The surface this binder covered is mostly helical: a strip of exposed aromatic and aliphatic side chains bordered by charged ones. It belongs to a DNA alkylation repair protein from an Acidobacteriota bacterium, and the sequence may be just one domain. All the complexes were modeled, so both structures and binding outcomes are predictions, not measurements.

Target: MCFNLFDRTPHAWAKVTQWSSSKDEFVKRTAFALLWSLSVHDKRAGNEPFVQGLVLVERADDDERNFVKKAVNMALRAIGKRNRALNTAAVSVARRLAGSRNATARWVGKDALRETVGRSEETIKRPLTLSAMCCPSQTAPPTP

Starting minibinder, 74 residues: MSKRIEVIEDLKDIFKEMGDDKVSIMFVRFLEYFLNKIKNNGEDAVSTDELNKNIDDFMELMEAFEEEEEEEDQ

Structure prediction before any mutation:
């Protein structure tokens, strides 16, 4: 007899769909953060839910709120890292976004393509450094 | 009950069921911290920016763990 497996996957996917259409920045951002986390954590899921996730990513491609667009971009990239089939699907979405008339969609798509293409073996891996994490100059201060 | 509290509780429960790794356990503890803060001091005790920043930090940390554990370049 199965234990509460339905609480892990079907509920999570229902919440991704439900929250992705919210007007509230935190709720909508959380939908894509959850999509991202499922992409990373759920090693057992098949491809179909992530193909559905790509539909949600594309529908949210014009949301210019910083936390939302960052989460949308991270989810797109994470889905593309799961396997070859999902990589092909994610690259197709990213190419459509990169060609969009909407500036936010273009950023989301171009950033995702840079990562998925730039992971060739010819690319020298750079370790994270404290200097790379400390940006010394900015033209705009952070807002509260 | 606010929608934001409901979302935080649902997210916590999802991660408790899904994640056995250190990063997921840490994220559950972060969410419990926020829920407790809201319970004691009201919804406005935790800012949207604070919640979003902690989610960003969790995502960045988990990506770093995944890269270190997955050393396949083939």
């Amino acid at each position: 007899m199965c234990f509460n497996l339905f609480d892990r996957t079907p509920h999570a996917w229902a919440k991704v769909t439900q929250w992705s259409s919210s007007k509230d920045e935190f709720v909508k951002r959380t939908a894509f953060a959850l999509l991202w986390s499922l992409s990373v954590h759920d090693k057992r899921a098949g491809n179909e839910p992530f193909v559905q996730g790509l539909v949600l990513v594309e529908r949210a491609d014009d949301d210019e709120r910083n936390f939302v667009k960052k989460a949308v971009n991270m989810a797109l990239r994470a889905i593309g890292k799961r396997n070859r089939a999902l990589n092909t699907a994610a690259v197709s979405v990213a190419r459509r976004l990169a060609g969009s008339r909407n500036a936010t969609a273009r950023w989301v798509g171009k950033d995702a393509l840079r990562e998925t293409v730039g992971r060739s073996e010819e690319t020298i891996k750079r370790p994270l450094t404290l200097s790379a994490m400390c940006c010394p100059s900015q033209t705009a201060p952070p807002t509260p | 009950m606010s929608k934001r509290i409901e979302v935080i509780e649902d997210l916590k429960d999802i991660f408790k069921e899904m994640g056995d790794d250190k990063v997921s356990i840490m994220f559950v503890r972060f969410l419990e911290y926020f829920l407790n803060k809201i319970k004691n001091n009201g919804e406005d005790a935790v800012s949207t920016d604070e919640l979003n920043k902690n989610i960003d930090d969790f995502m960045e940390l988990m990506e770093a763990f995944e890269e270190e554990e997955e050393e396949e370049d083939q």

In the starting model, binder helix 1 laid V7, I8, L11, I14 and M18 along the target's W19, F26, T30, L34 and L38. Helix 3 ran from target F26 to W36, with binder D56 pairing with target R29 and K70. Each round was built on and compared with the baseline, meaning the best design up to then.

Round 1 substituted I to N at position 8, I to M at 55, M to Q at 62 and E to F at 67. The variant behaved as a badly compromised binder in the prediction and was dropped. It had no reliable placement. Binder I8 had rested on target F26, and M62 on W36, so putting polar amides against those rings may have been costly.

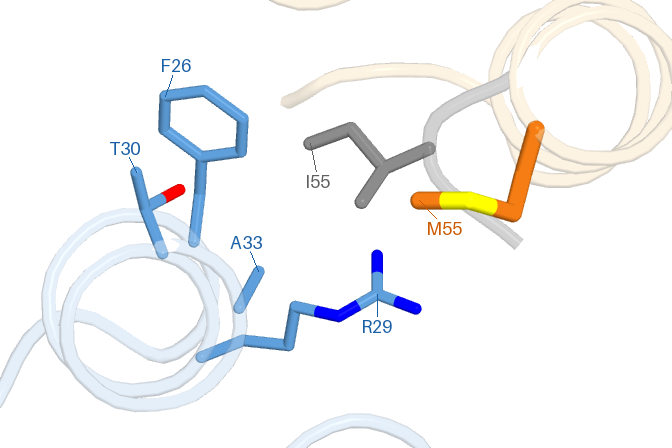
I to M at position 55, overlaid on the earlier pose, with the old side chain gray, the new one orange and target F26, R29, T30 and A33 blue. The close-ups each come from a single predicted structure, whose polar contacts are dashed; the description keeps to bonds found in a majority of the models.

Round 2 tried V to W at position 7, M to I at 59 and Q to N at 74. These probably left the binder holding the target far less tightly, and the baseline stood. Binder V7 had nestled among target W19, F26, V27 and T30, where tryptophan may not fit, while M59 had reached target A33, W36 and M74. Without a trustworthy new complex, crowding remained a guess.

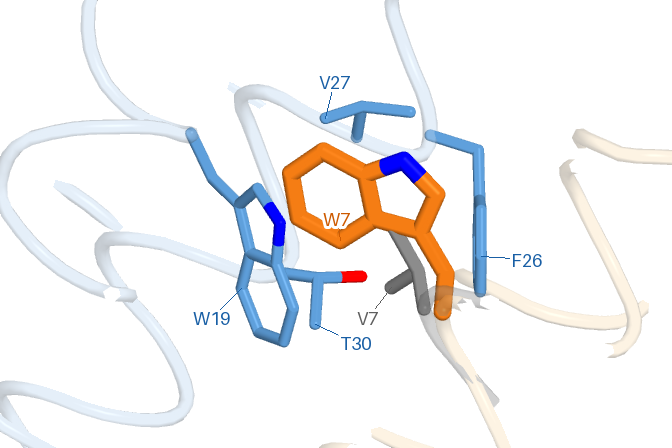
V to W at position 7, overlaid on the earlier pose, among target W19, F26, V27 and T30.

Round 3 made V to L at position 23, S to P at 24 and I to M at 55. Following these substitutions, the target was predicted to be bound better, and this became the baseline. On helix 2, the longer L23 reached target W36, which valine had not, and P24 traded serine's hydrogen bond to target H41 for packing. Binder M55 kept isoleucine's partners, target F26 and R29. The binder also repositioned, its R4 gaining a salt bridge to target D24 and its N52 losing a hydrogen bond to target R29. Covering W36 plausibly helped, though no substitution was isolated.

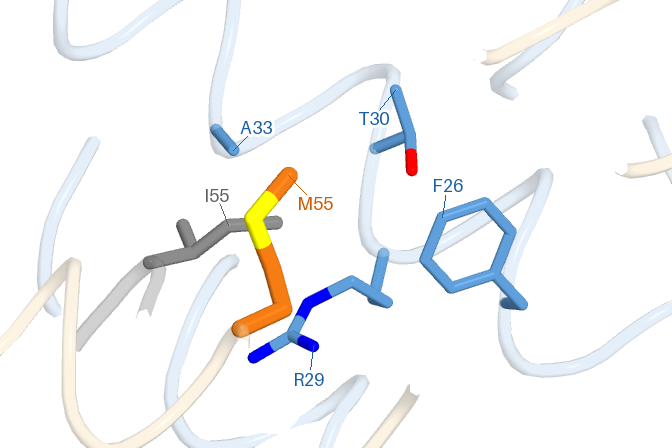
I to M at position 55, beside target F26, R29, T30 and A33.

Round 4 introduced V to R at position 7, F to S at 15 and M to E at 55. Per the model, they probably impaired recognition severely, so none was kept. No dependable complex emerged. Charges now stood where greasy side chains had met target W19 and F26, and burying a charge is usually expensive. Serine also removed the ring that had lain against target S37.

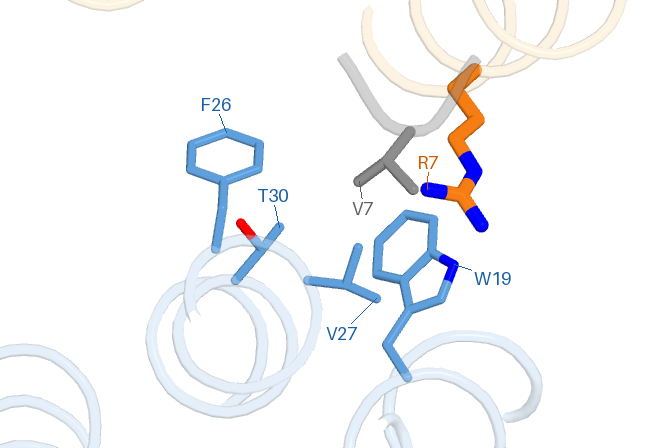
V to R at position 7, overlaid on the earlier pose, near target W19, F26, V27 and T30.

Round 5 changed only R to H at position 4. Swapping it in gave a stronger predicted binder and a new baseline. Near the start of helix 1, arginine had made a salt bridge to target D24 and touched F26. Histidine hydrogen-bonded to D24 and lay against both residues, suggesting that a compact polar ring suited this junction of acid and aromatic.

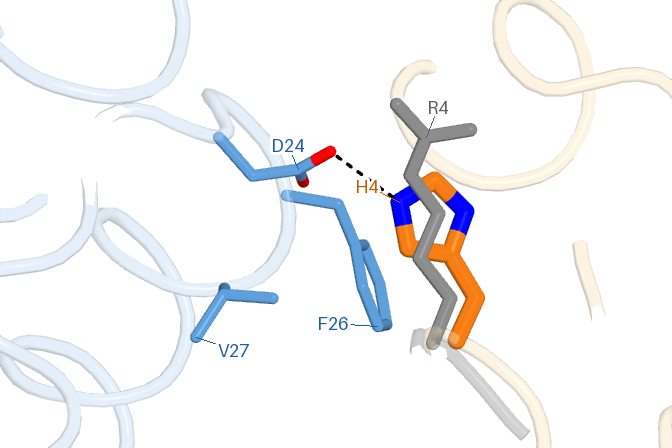
R to H at position 4, with target D24, F26 and V27.

Round 6 combined K to E at position 3, K to E at 53 and E to Y at 66. The modeled interaction was essentially unaffected, and the baseline stayed. Binder E3 still touched target V27 but brought negative charge near target D24. Binder E53 settled against target F67, while Y66 kept target W36 and lost V40. Small gains and losses may have canceled.

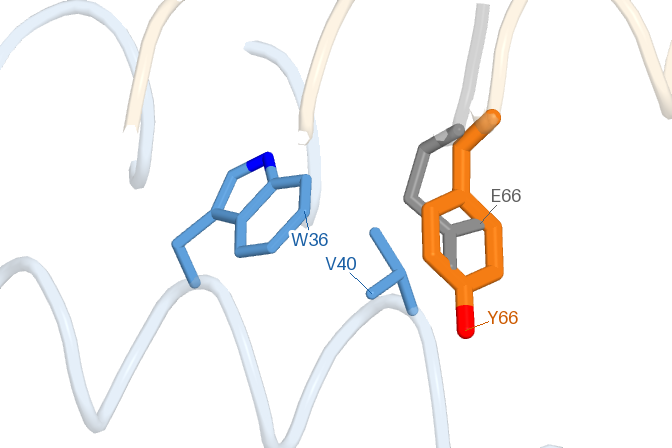
E to Y at position 66, with target W36 and V40.

Round 7 tested I to V at position 8, I to M at 14 and N to A at 52. The variant came out as a much poorer predicted binder, could not be placed convincingly and was discarded. Binder I14 had fitted among target H11, A12, K15 and L34, and both I8 and N52 had touched target F26. Reshaping one patch while trimming the other may have loosened the fit.

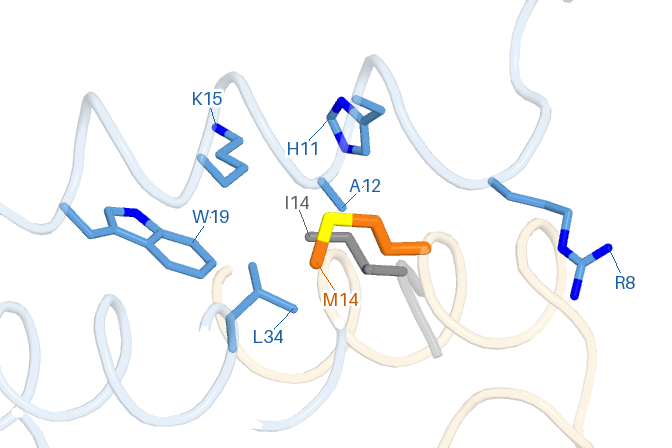
I to M at position 14, overlaid on the earlier pose, near target H11, A12, K15 and L34.

Round 8 made K to A at position 3, E to K at 6 and K to R at 53. Predicted binding was about as tight as before, so the baseline held. Alanine gave up a contact with target V27, position 6 stayed out of the interface, and 53 still only grazed target F67. These positions seemed peripheral.

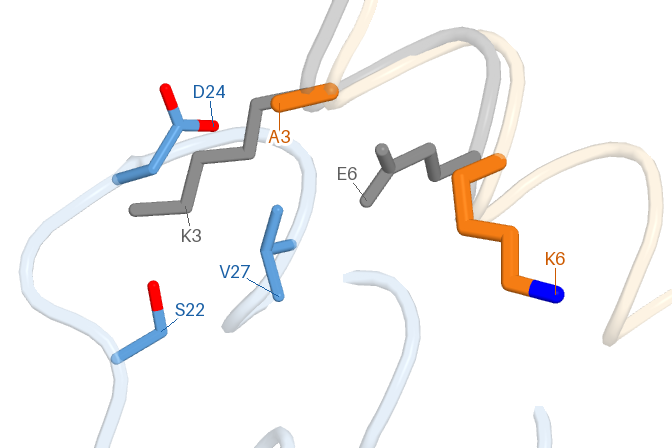
K to A at position 3 and E to K at 6, with target S22, D24 and V27.

Round 9 brought H to W at position 4, I to Q at 14 and K to R at 53. Afterward, the target was expected to be bound far worse, and the set was rejected. The binding geometry was uncertain, but tryptophan may have disrupted histidine's fit against target D24, and glutamine was a polar replacement for the isoleucine covering target A12 and L34.

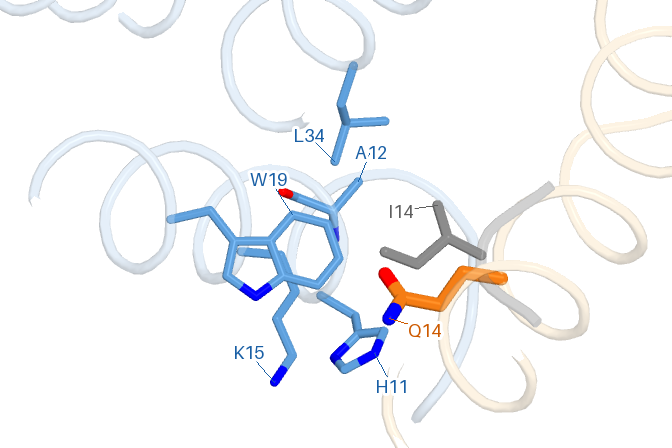
I to Q at position 14, overlaid on the earlier pose, near target H11, A12, K15 and L34.

Round 10 substituted I to V at position 8, D to G at 21, M to Q at 55 and E to D at 63. According to the model, recognition probably fell sharply, and the baseline remained. The binder moved, with V8 still on target F26. Its Q55 hydrogen-bonded to target R29 but left F26, and G21 in the loop lost target H41. The shorter D63 gave up the salt bridge to target R77 and merely brushed M74. The new hydrogen bond apparently could not repay those losses.

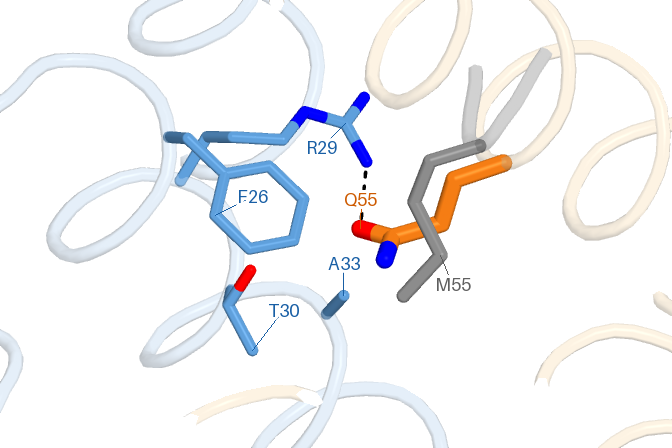
M to Q at position 55, with the old binder overlaid on the new pose, beside target F26 and R29.

Round 11 tried I to N at position 14, E to A at 17, D to Y at 56 and E to L at 66. Swapping these in left a far weaker predicted binder with no credible docking, and it was set aside. Tyrosine could not replace the salt bridges from binder D56 to target R29 and K70, and asparagine shrank the nonpolar surface at 14. Either could have mattered.

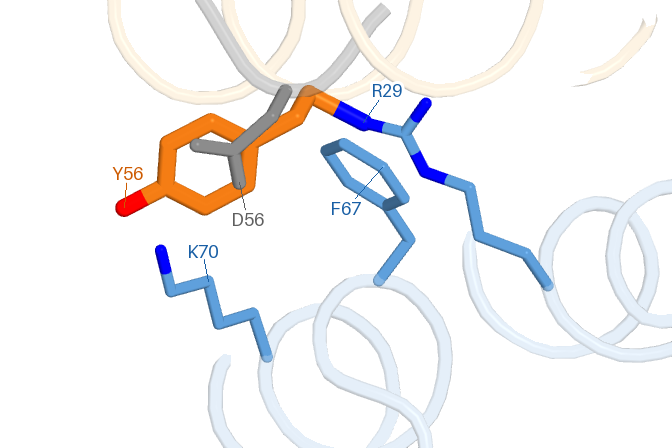
D to Y at position 56, with target R29, F67 and K70.

Round 12 combined I to M at position 8, M to D at 18 and E to I at 63. The computed interaction suffered greatly, so nothing carried forward. Binder M8 retained target F26, but D18 lost methionine's hold on target L38 and H41. Binder I63 touched target W36 and M74 at the expense of the R77 salt bridge, and binder L23 came off W36. Lost packing and lost charge pairing were both plausible causes.

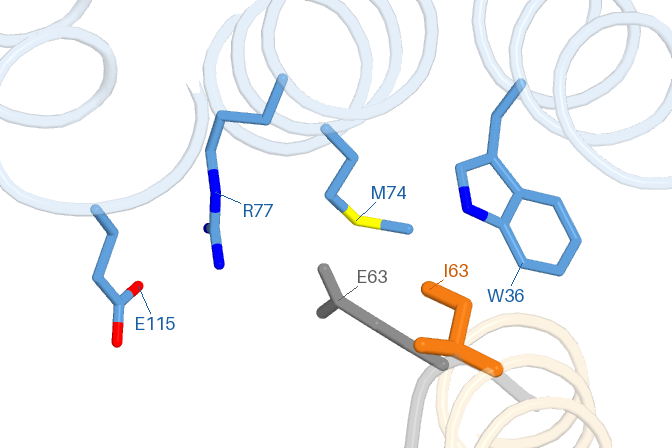
E to I at position 63, with target W36, M74, R77 and E115.

Round 13 introduced I to L at position 8, E to L at 9, F to Y at 15 and D to T at 57. The variant behaved as an improved binder in the prediction and became the baseline. Binder Y15 kept its ring against target S37 and added a hydrogen bond to it. Binder L8 stayed on target F26, while L9 and T57 made no lasting contact. Elsewhere, binder M18 gained a backbone hydrogen bond to target H41, and E63 reached target W36. Adding a polar bond without sacrificing packing was an attractive explanation, but tyrosine was not tested alone.

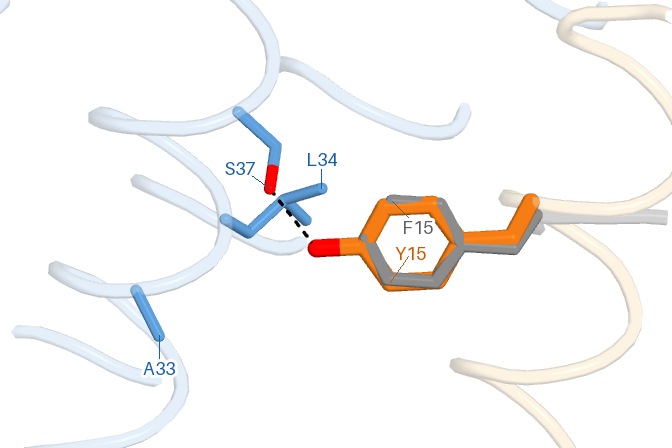
F to Y at position 15, with target A33, L34 and S37.

Round 14 made L to G at position 11, L to V at 51, E to P at 63 and E to I at 66. These likely left the binder attached far less tightly, with no well-defined complex, and were dropped. Glycine removed the side chain that had spanned target W19, T30 and L34, and proline removed the acid paired with target R77. Both residues also tend to destabilize helices.

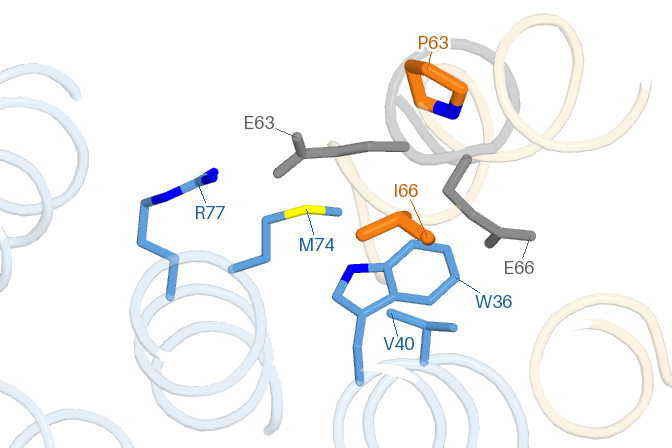
E to P at position 63 and E to I at 66, overlaid on the earlier pose, near target W36, V40, M74 and R77.

Round 15 changed only E to Y at position 66. With it, the target was predicted to be bound about as well as by the baseline, which was retained. Tyrosine touched target W36 and V40, just as glutamate had. Binder L23 gained contact with target S37 and V40, and E67 paired with target R77, but packing slipped at binder D56 and E63. A ring here seemed to offer no net benefit.

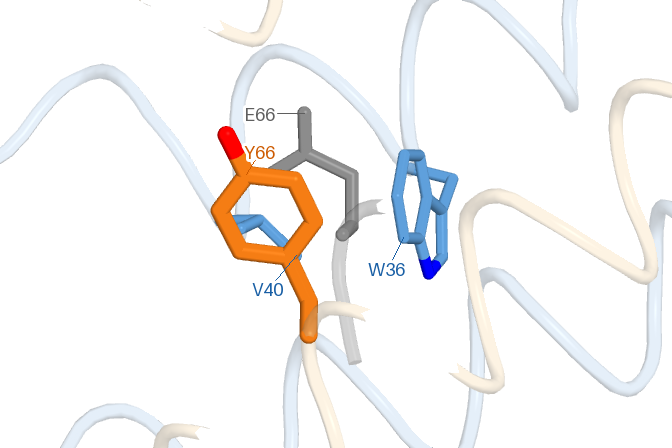
E to Y at position 66, beside target W36 and V40.

Round 16 changed only M to H at position 18. Per the model, this probably damaged recognition heavily, and methionine stayed. Histidine lost the packing against target L38 and H41 and the backbone hydrogen bond to H41. The binder shifted, its D21 leaving target H41 and its L23 and F27 leaving target W36. A flexible, nonpolar side chain at 18 appeared to seat this whole end of the interface.

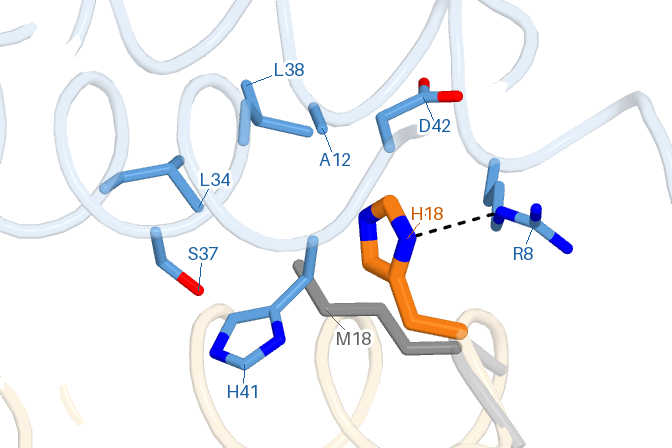
M to H at position 18, near target L34, S37, L38 and H41.

Round 17 tested P to T at position 24, M to K at 59 and E to K at 67. Putting these in yielded a much weaker predicted binder of uncertain orientation, which was not kept. Binder P24 had touched target H41, M59 had occupied the nonpolar patch of target A33, W36 and M74, and E67 had paired with target K81. The lysines plausibly buried one charge and set another against a basic surface.

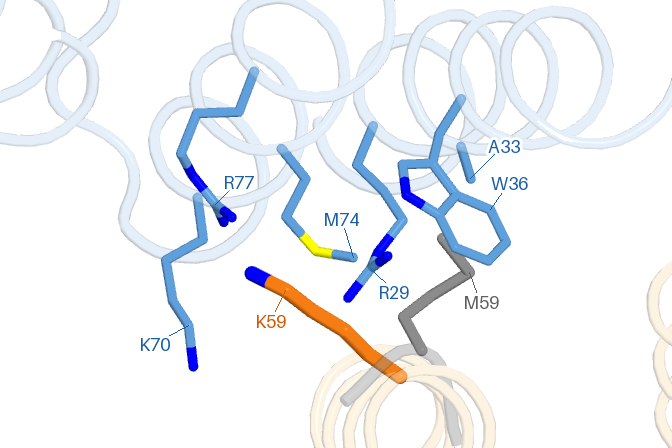
M to K at position 59, overlaid on the earlier pose, near target A33, W36, K70 and M74.

Round 18 brought L to Y at position 11, Y to N at 15, E to Y at 17 and N to K at 52. The predicted interaction suffered badly, leaving the baseline in place. No reliable structure showed why. Tyrosine may have overfilled leucine's space by target W19, T30 and L34, asparagine removed the ring at target S37, and lysine may have been repelled by target R29.

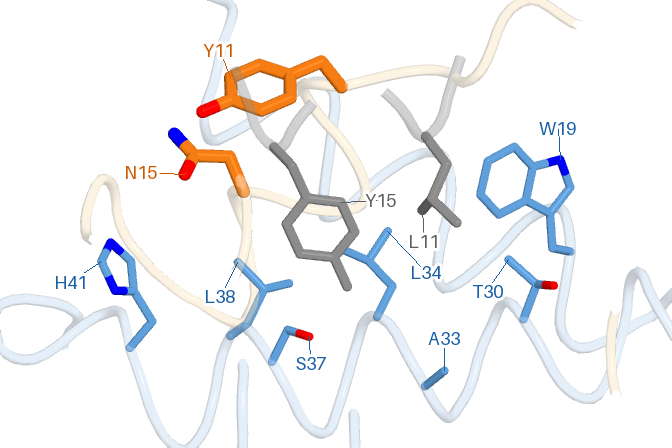
L to Y at position 11 and Y to N at 15, overlaid on the earlier pose, near target W19, T30, L34 and S37.

Round 19 substituted Y to F at position 15, L to K at 51, D to E at 56 and M to Q at 62. The variant behaved as a severely compromised binder in the model and was rejected. All the new side chains still touched the target, but F15 lacked the hydrogen bond to target S37, and E56 bridged to target K70 without R29. Binder K51 and Q62 brought polar groups to target F26 and W36, and neighboring contacts with both rings fell away. Touching the same surface apparently did not suffice without matching chemistry.

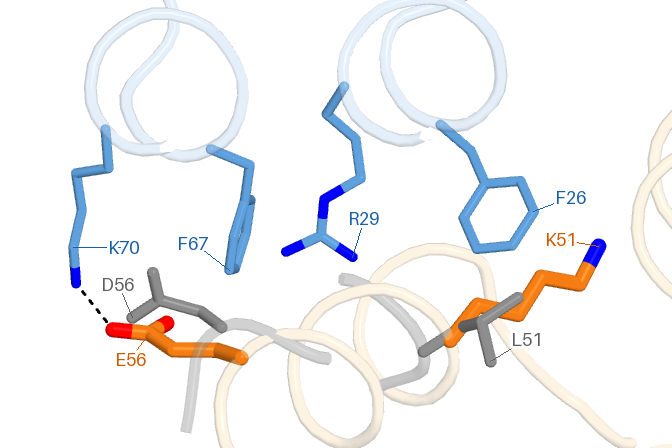
D to E at position 56 and L to K at 51, with target F26, R29, F67 and K70.

The best design overall came from round 13 and carried the substitutions of rounds 3, 5 and 13. It was predicted to bind far better than the start, with a confidently modeled interface.

Final sequence: MSKHIEVLLDLKDIYKEMGDDKLPIMFVRFLEYFLNKIKNNGEDAVSTDELNKNMDTFMELMEAFEEEEEEEDQ

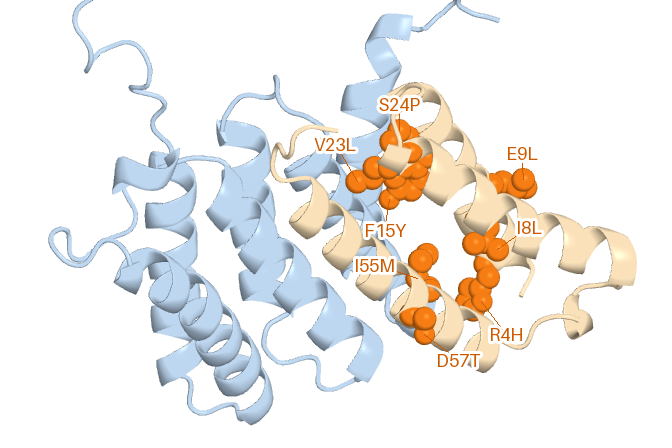
The whole final complex, with the target pale blue, the binder pale orange and side chains that differ from the start as orange spheres.

Taken together, the predictions favored a nonpolar core with matched polar groups around it, although most positions were only changed in combination. On binder helix 1, that meant aliphatic V7, L8, L11 and I14 over the target's W19, F26, T30 and L34, and methionine at 18 against target L38 and H41. Histidine at 4 and tyrosine at 15 combined packing with hydrogen bonds to target D24 and S37, respectively. The preferences at 4 and 18 were the best supported, since single substitutions isolated them.

On the other helices, the favored design covered target W36 with L23, F27, M59 and M62, and target F26 with L51 and N52. Its acids faced the target's basic edge: D56 at R29 and K70, E60 at K70, E63 at R77 and E67 at K81. Binder positions 3, 6, 53 and 66 tolerated some change. The predictions argued against bulky rings at 7 or 11, polar or charged replacements in the core, glycine or proline at helical positions 11 and 63, and removing or resizing the acids at 56 and 63.